Nanobody variants against a putative phage tail component

A tyrosine on a helix, flanked by arginines and lysines, marks this site on the bacteriophage HK97-gp10 putative tail component from Paenibacillus. The sequence used may be a single domain of the protein.

Target: MPTLSFSVKGLDKALKSAKEIPQKLLKELDDETERAALRVVNDARTNAPVLDGFLRNSIKVSGKKKLQRVVSSDRPYARRQEYEHPTKRGFFRKAMYKERITFREAIEDVLKKVGD

Starting nanobody: QVQLVQSGGGLVQAGGSLRLSCAASVRSSIPPLMGWYRQAPGKQRELVADIDEDGDTEYADSGKGRFTISRDNAKNTVYLQMNRLKPEDTAVYYCHALVLGPKLREAWGQGTQVTVSS

Backbone model:
Amino acid sequence: MPTLSFSVKGLDKALKSAKEIPQKLLKELDDETERAALRVVNDARTNAPVLDGFLRNSIKVSGKKKLQRVVSSDRPYARRQEYEHPTKRGFFRKAMYKERITFREAIEDVLKKVGD
Amino acid sequence: QVQLVQSGGGLVQAGGSLRLSCAASVRSSIPPLMGWYRQAPGKQRELVADIDEDGDTEYADSGKGRFTISRDNAKNTVYLQMNRLKPEDTAVYYCHALVLGPKLREAWGQGTQVTVSS
Repeated sequence: MPTLSFSVKGLDKALKSAKEIPQKLLKELDDETERAALRVVNDARTNAPVLDGFLRNSIKVSGKKKLQRVVSSDRPYARRQEYEHPTKRGFFRKAMYKERITFREAIEDVLKKVGD
Repeated sequence: QVQLVQSGGGLVQAGGSLRLSCAASVRSSIPPLMGWYRQAPGKQRELVADIDEDGDTEYADSGKGRFTISRDNAKNTVYLQMNRLKPEDTAVYYCHALVLGPKLREAWGQGTQVTVSS
């Protein structure tokens, strides 16, 4: 069980507005979910506290479900760094929040193909 | 500019309850990620709880099971209900917001003292 994790999500709301999605577009949505998760990993690694490098290197995509990815760290001190680090706290949640615009726009563009 | 206006706080006996409020003055197509941090004397400022635009919450271990964060998106207001307060919860509580525009912006409230007497 990871000590700090986040899910790349938001597709559930979009899918409720689209009743049938072609298989090709489902693959495209899944690919966009993967890309979003990887951008979060890169952003979080860039901003992670630089103690010994193990925290930065532990940040990865750790879970896959259809249209969902989990980004996590398994370092035991990851939660303390995220919650309490004097200057770098929130490095994970900031990466997730910044990605929301890019991901939302990408998903909306794909879903417009269904409604046309 | 993002402005955060806090209310609530004060002195309460152990076992008591308090509710903190924080309203954000912001215009954005994406509601802010909002939450609460606290800082006790001699300690680092630490996360207490936060809540995103979809209502998904995260709680630090210290208040888990006793504290509840909620939000009213129409008012851009976040609330922290603190039950079964302990002297260890004594701290200055800060509202916090992340706001996404052309760049990520971070804002802090003025802080409010919560003092829990035994």

The structures are computed, and every judgment of binding comes from a prediction about the interface, not from a measurement. Numbering is sequential along each chain and follows no antibody scheme.

At the start, the binder's CDR1 and CDR3 loops meet that tyrosine, Tyr97, while its acidic CDR2 faces the target's Arg93 and Arg100. Every replacement is made in the binder, and each variant is compared with the parent sequence, the best design up to that point.

Variant 1. The replacements are proline 31 to tyrosine, aspartate 54 to tryptophan and glutamate 106 to glutamine. The proline's backbone hydrogen-bonds to the target's Tyr97, and the acids form salt bridges with its Lys13 and Lys94, respectively. The combination is predicted to be damaging and is dropped. No reliable binding mode emerges; removing negative charge opposite a basic surface may contribute.

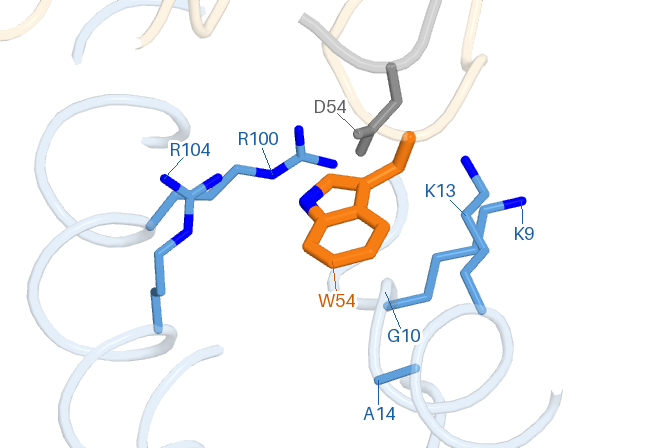
Aspartate 54 to tryptophan near the target's Lys9, Lys13 and Arg100, with the old side chain gray, the new one orange and target residues blue. Dashes in these pictures mark polar contacts in a single prediction; the text follows the consensus of the predictions, so the two can differ.

Variant 2. This variant combines aspartate 52 to glutamate, leucine 98 to methionine and proline 102 to arginine. The aspartate pairs with the target's Arg100, the leucine lies against its Lys94 and Tyr97, and the proline has no lasting partner. These changes are predicted to be advantageous and enter the parent sequence. Glu52 only grazes the target's Phe6, Met98 rests on its Lys94, and Arg102 stays free. Elsewhere, the binder's Asp50 and Glu53 gain packing on the target's Tyr83 and Tyr97, so the benefit may be indirect.

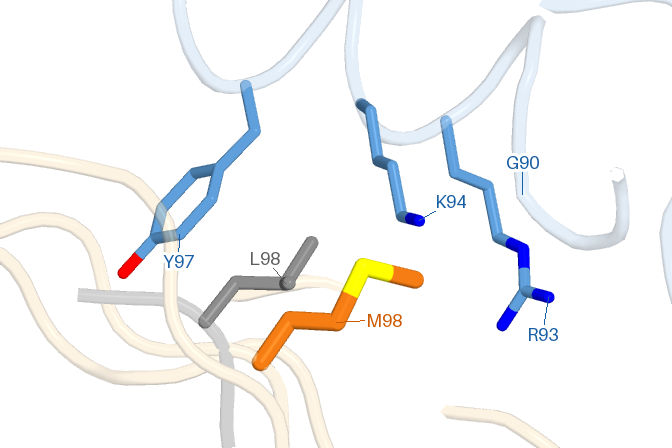
Leucine 98 to methionine beside the target's Arg93, Lys94 and Tyr97.

Variant 3. Proline 31 to tyrosine is paired with leucine 100 to tyrosine. Both original residues hydrogen-bond to the target's Tyr97 through their backbones, and the leucine also sits against Tyr97, Lys98 and Ile101. The pair is predicted to be damaging, so the parent sequence stands. The binder's Tyr100 bonds to the target's Tyr97 backbone but loses Lys98. Tyr31 finds no steady partner, and its neighbor Ile30 leaves the target, suggesting that the rings disturb the local fit.

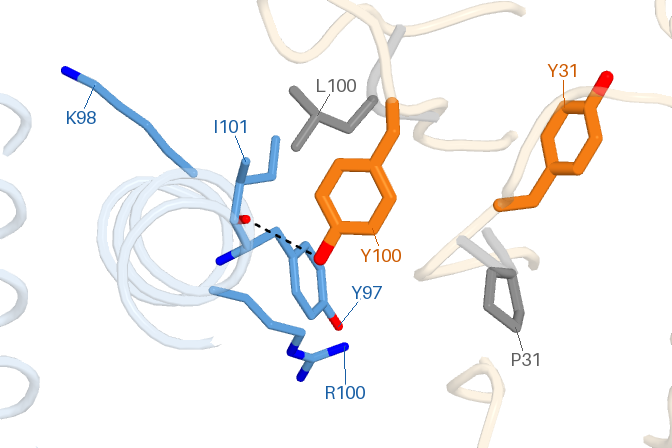
Leucine 100 to tyrosine and proline 31 to tyrosine, with the target's Tyr97, Lys98 and Ile101.

Variant 4. The same residues around the target's Tyr97 change, now as proline 31 to tyrosine and leucine 100 to phenylalanine. This is predicted to be severely damaging and is discarded. The complex has no dependable model. Crowding by the rings is plausible, though neither is tested alone.

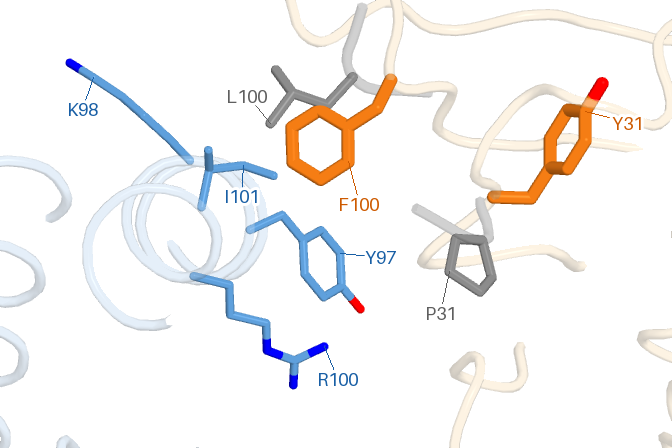
Leucine 100 to phenylalanine and proline 31 to tyrosine, with the target's Tyr97, Arg100 and Ile101.

Variant 5. CDR2 receives glutamate 53 to aspartate and glutamate 58 to tyrosine. The first glutamate touches the target's Tyr97 and pairs with its Arg100; the second touches its Tyr83 and pairs with its Arg79. Predicted to be advantageous, both replacements are carried forward. Asp53 keeps the salt bridge, Tyr58 lies against the target's Arg79, and the binder's Asp50 gains a hydrogen bond to the target's Tyr83. A ring's broad face may suit this patch better than a charge does.

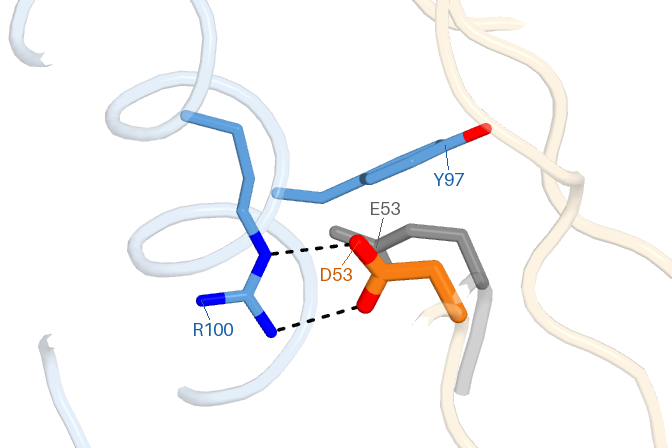
Glutamate 53 to aspartate beside the target's Tyr97 and Arg100.

Variant 6. Tyrosine 58 to glutamate and methionine 98 to leucine restore starting residues. The tyrosine rests on the target's Arg79, and the methionine now spans its Arg93, Lys94 and Tyr97. The reversal is predicted to be damaging and is not kept. Glu58 regains its salt bridge, but Leu98 misses Tyr97, and the binder's Glu106 loses its pairing with the target's Lys94. At least one of the outgoing residues appears to matter.

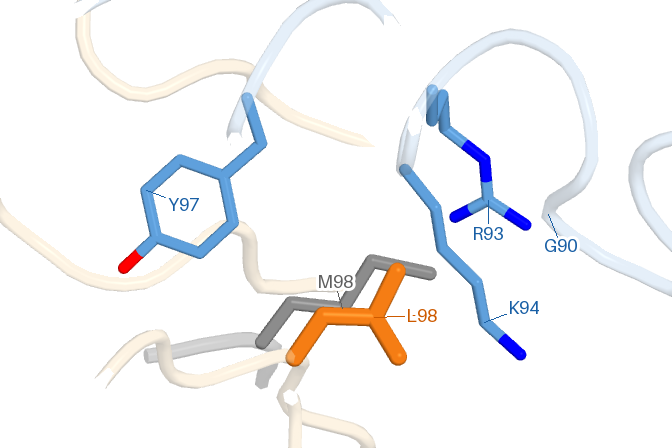
Methionine 98 to leucine among the target's Arg93, Lys94 and Tyr97.

Variant 7. Here the replacements are leucine 33 to valine, aspartate 50 to tryptophan and glutamate 52 to tryptophan. On the target, the leucine touches Arg93 and Tyr97, the aspartate bonds to Tyr83 and Arg93, and the glutamate touches Phe6. The set is predicted to be highly damaging and is rejected. Trp52 spreads over the target's Phe6, Arg93, Met96 and Tyr97, but Val33 retains only Tyr97, and Trp50 merely leans on Arg93. The added surface probably cannot make up for the lost salt bridge and hydrogen bond.

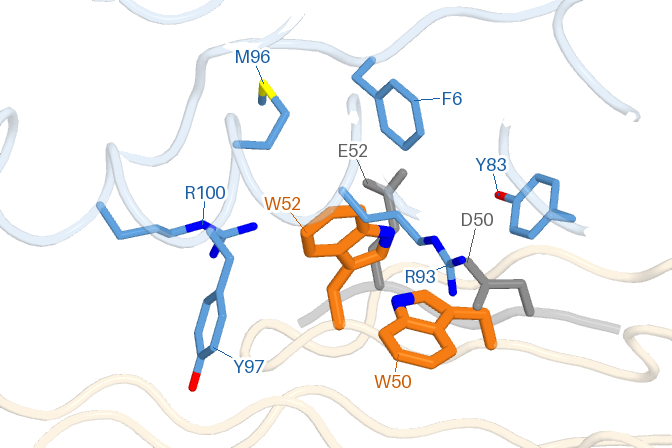
Glutamate 52 to tryptophan and aspartate 50 to tryptophan, with the target's Phe6, Tyr83, Arg93 and Tyr97.

Variant 8. Leucine 33 to histidine comes with aspartate 53 to phenylalanine and leucine 104 to lysine. The original residues meet the target at Arg93 and Tyr97, at Arg100, and at Lys94, respectively. The changes are predicted to be very damaging, leaving the parent sequence in place. No trustworthy arrangement is found. Removing an acid while placing a lysine beside the target's Lys94 may be electrostatically costly.

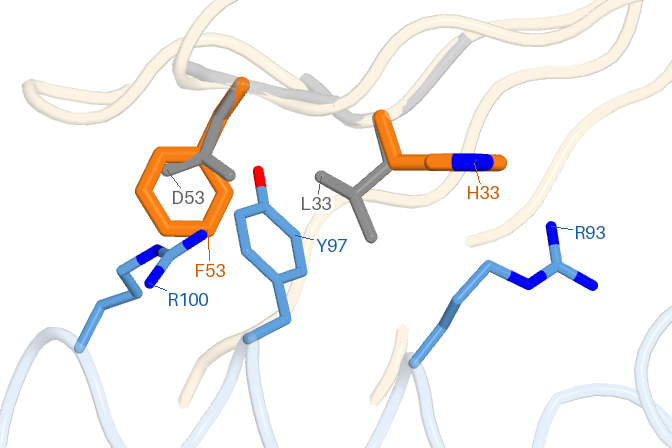
Aspartate 53 to phenylalanine and leucine 33 to histidine, overlaid on the parent pose with the target's Arg93, Tyr97 and Arg100.

Variant 9. Aspartate 56 to isoleucine and glutamate 106 to phenylalanine alter acids that pair with the target, the first with Lys9 and the second with Arg89 and Lys94. This variant is predicted to be strongly damaging and is set aside. Its placement is uncertain, perhaps because hydrophobic side chains leave those positive charges unpaired.

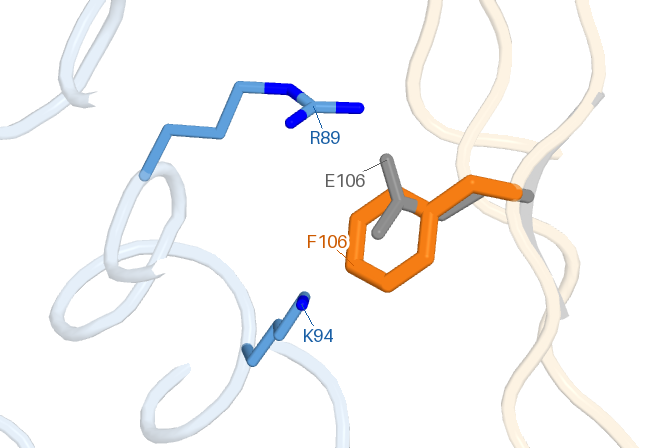
Glutamate 106 to phenylalanine, overlaid on the parent pose with the target's Arg89 and Lys94.

Variant 10. The sole replacement is methionine 98 to glutamine, where the binder lies across the target's Arg93, Lys94 and Tyr97. It is predicted to be severely damaging, and methionine stays. No convincing complex forms in the model. The side chains are similar in length, so polarity is the likely problem: an amide suits the ring and the hydrocarbon stems of these basic residues poorly.

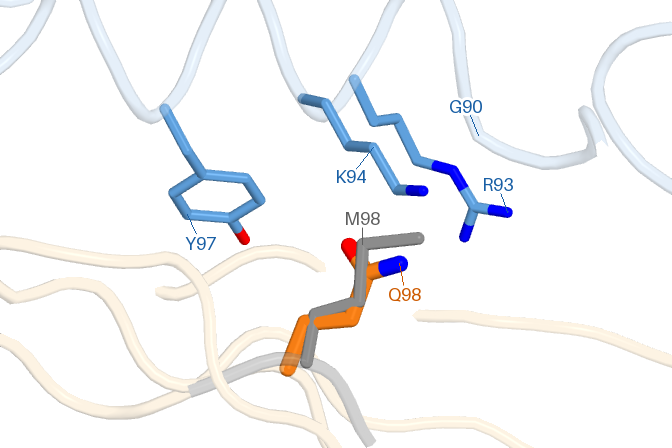
Methionine 98 to glutamine, with the target's Arg93, Lys94 and Tyr97.

Variant 11. Leucine 100 to glutamine changes a residue that contacts the target's Tyr97, Lys98 and Ile101. Glutamine here is predicted to be damaging and is not adopted. It keeps Tyr97 and Ile101 but loses Lys98, while the binder's Met98 slips off Tyr97. Leucine's compact, nonpolar shape probably fits this patch better.

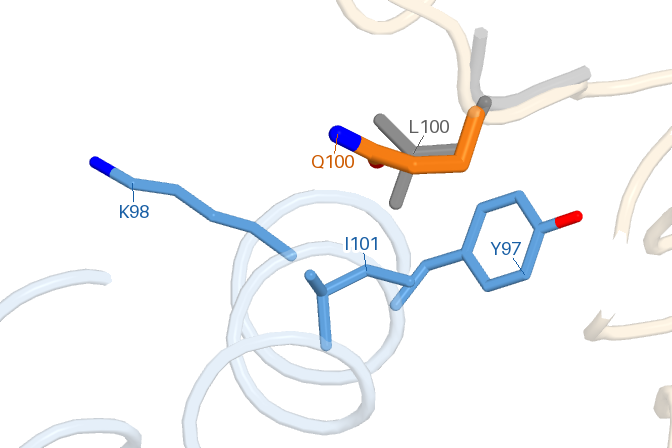
Leucine 100 to glutamine beside the target's Tyr97, Lys98 and Ile101.

Variant 12. Aspartate 53 to leucine accompanies glutamate 106 to aspartate. Position 53 pairs with the target's Arg100, and position 106 with its Arg89 and Lys94. Together they are predicted to be highly damaging and are dropped. The binder has no well-defined placement. Lost charge at 53, shorter reach at 106, or both could be responsible.

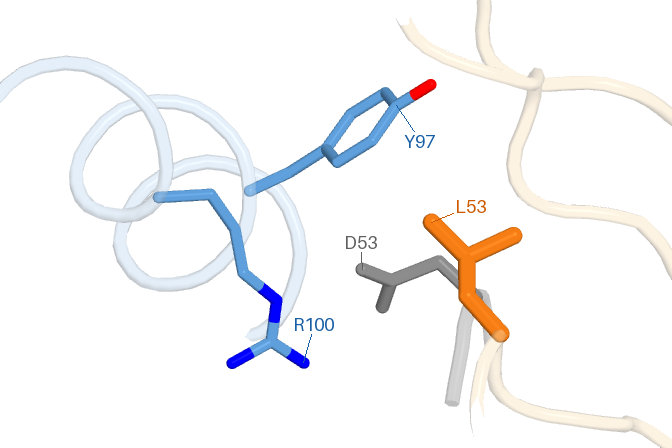
Aspartate 53 to leucine, overlaid on the parent pose with the target's Tyr97 and Arg100.

Variant 13. Proline 31 to valine changes the CDR1 residue whose backbone bonds to the target's Tyr97. The replacement is predicted to be advantageous and joins the parent sequence. Val31 has no steady contact, but the binder shifts: its Pro32 meets Tyr97 as its Ile30 leaves, and its Tyr37 hydrogen-bonds to the target's Arg89. Exchanging rigid proline for a small residue may let the loop settle differently.

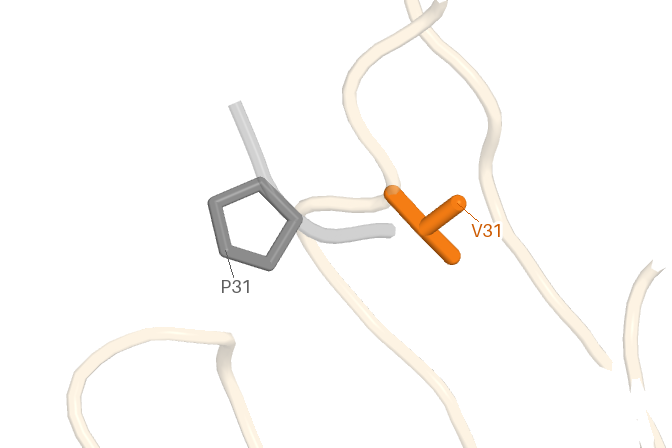
Proline 31 to valine, with the old binder overlaid on the new pose and no target residue near enough to draw.

Variant 14. Aspartate 53 to glutamate lengthens the acid paired with the target's Arg100. It is predicted to be tolerated, with no clear gain, so aspartate remains. The salt bridge persists, and the binder's Glu52 gains one with the target's Arg93. Charge seems to matter more than length here, which points to Tyr58 as the likelier source of the gain in variant 5.

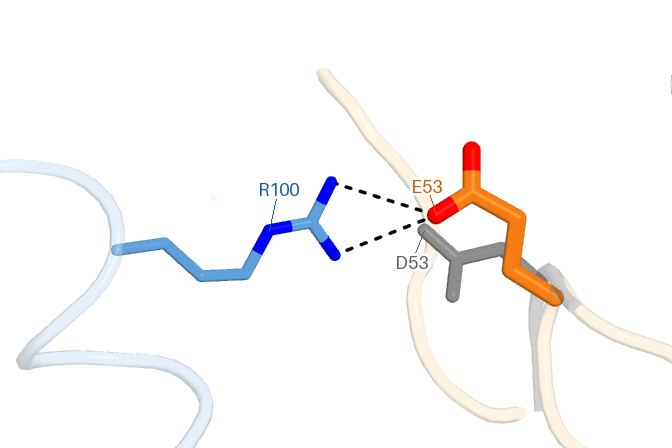
Aspartate 53 to glutamate opposite the target's Arg100.

Variant 15. Arginine 105 to glutamate reverses a CDR3 charge with no regular target partner. The swap is predicted to be tolerated without improvement, and the parent sequence is unchanged. Glu105 is also unengaged, suggesting that added negative charge does little without a partner.

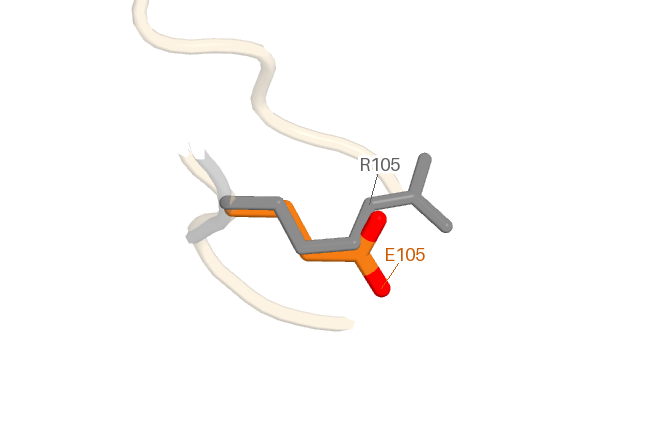
Arginine 105 to glutamate, with no target residue near enough to draw.

Variant 16. The replacements are tyrosine 58 to methionine, leucine 100 to aspartate and arginine 102 to serine. On the target, the tyrosine now touches Tyr83 and hydrogen-bonds to Glu84, the leucine covers Tyr97, Arg100 and Ile101, and the arginine brushes Ile101. The combination is predicted to be very damaging and is discarded. No credible binding mode remains. Losing the ring and putting a charge against Ile101 are both plausible causes.

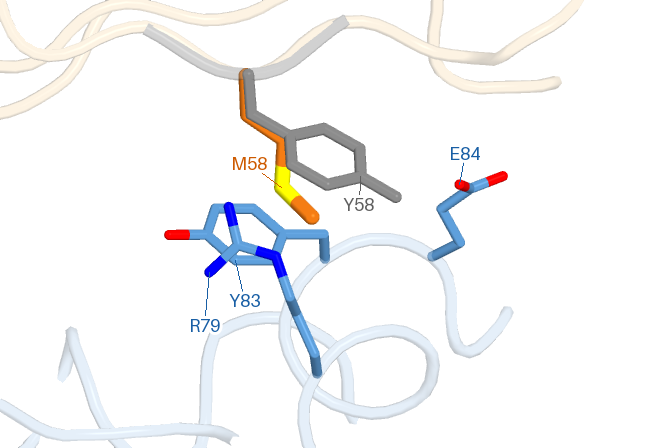
Tyrosine 58 to methionine, overlaid on the parent pose with the target's Arg79, Tyr83 and Glu84.

The best design is variant 13, which carries Val31, Glu52, Asp53, Tyr58, Met98 and Arg102. It is predicted to bind far better than the starting nanobody, with a confidently modelled interface.

Final nanobody: QVQLVQSGGGLVQAGGSLRLSCAASVRSSIVPLMGWYRQAPGKQRELVADIEDDGDTYYADSGKGRFTISRDNAKNTVYLQMNRLKPEDTAVYYCHAMVLGRKLREAWGQGTQVTVSS

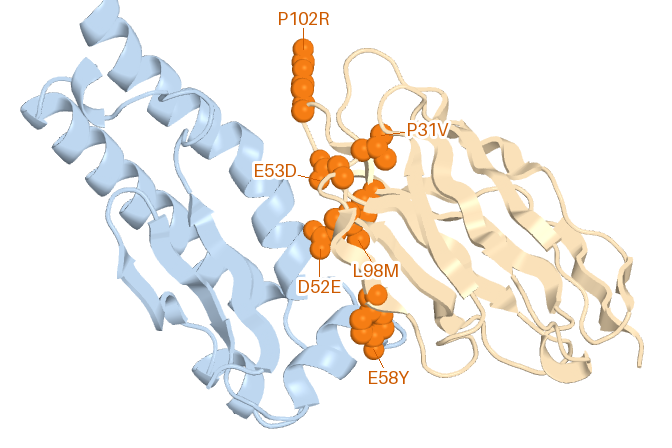
The final complex, with the target pale blue, the binder pale orange and side chains that differ from the start as orange spheres.

The predictions favor a nonpolar cover for the target's Tyr97 and its neighbors, supplied by the binder's Pro32, Leu33, Met98, Leu100 and Leu104. Single replacements support methionine at 98 and leucine at 100 over glutamine, and valine over proline at 31.

Around that core, the favored design sets acids against the target's basic residues: Asp50 against Arg93, either acid at 53 against Arg100, Asp61 against Arg80 and Glu106 against Lys94. The binder's Leu47 and Tyr58 cover the target's Tyr83, and its Tyr37 holds the target's Arg89. The models argue against polar side chains at 98 and 100. They also disfavor aromatic rings at 31 and 100 and hydrophobic replacements for the paired acids, though that evidence comes only from combined changes.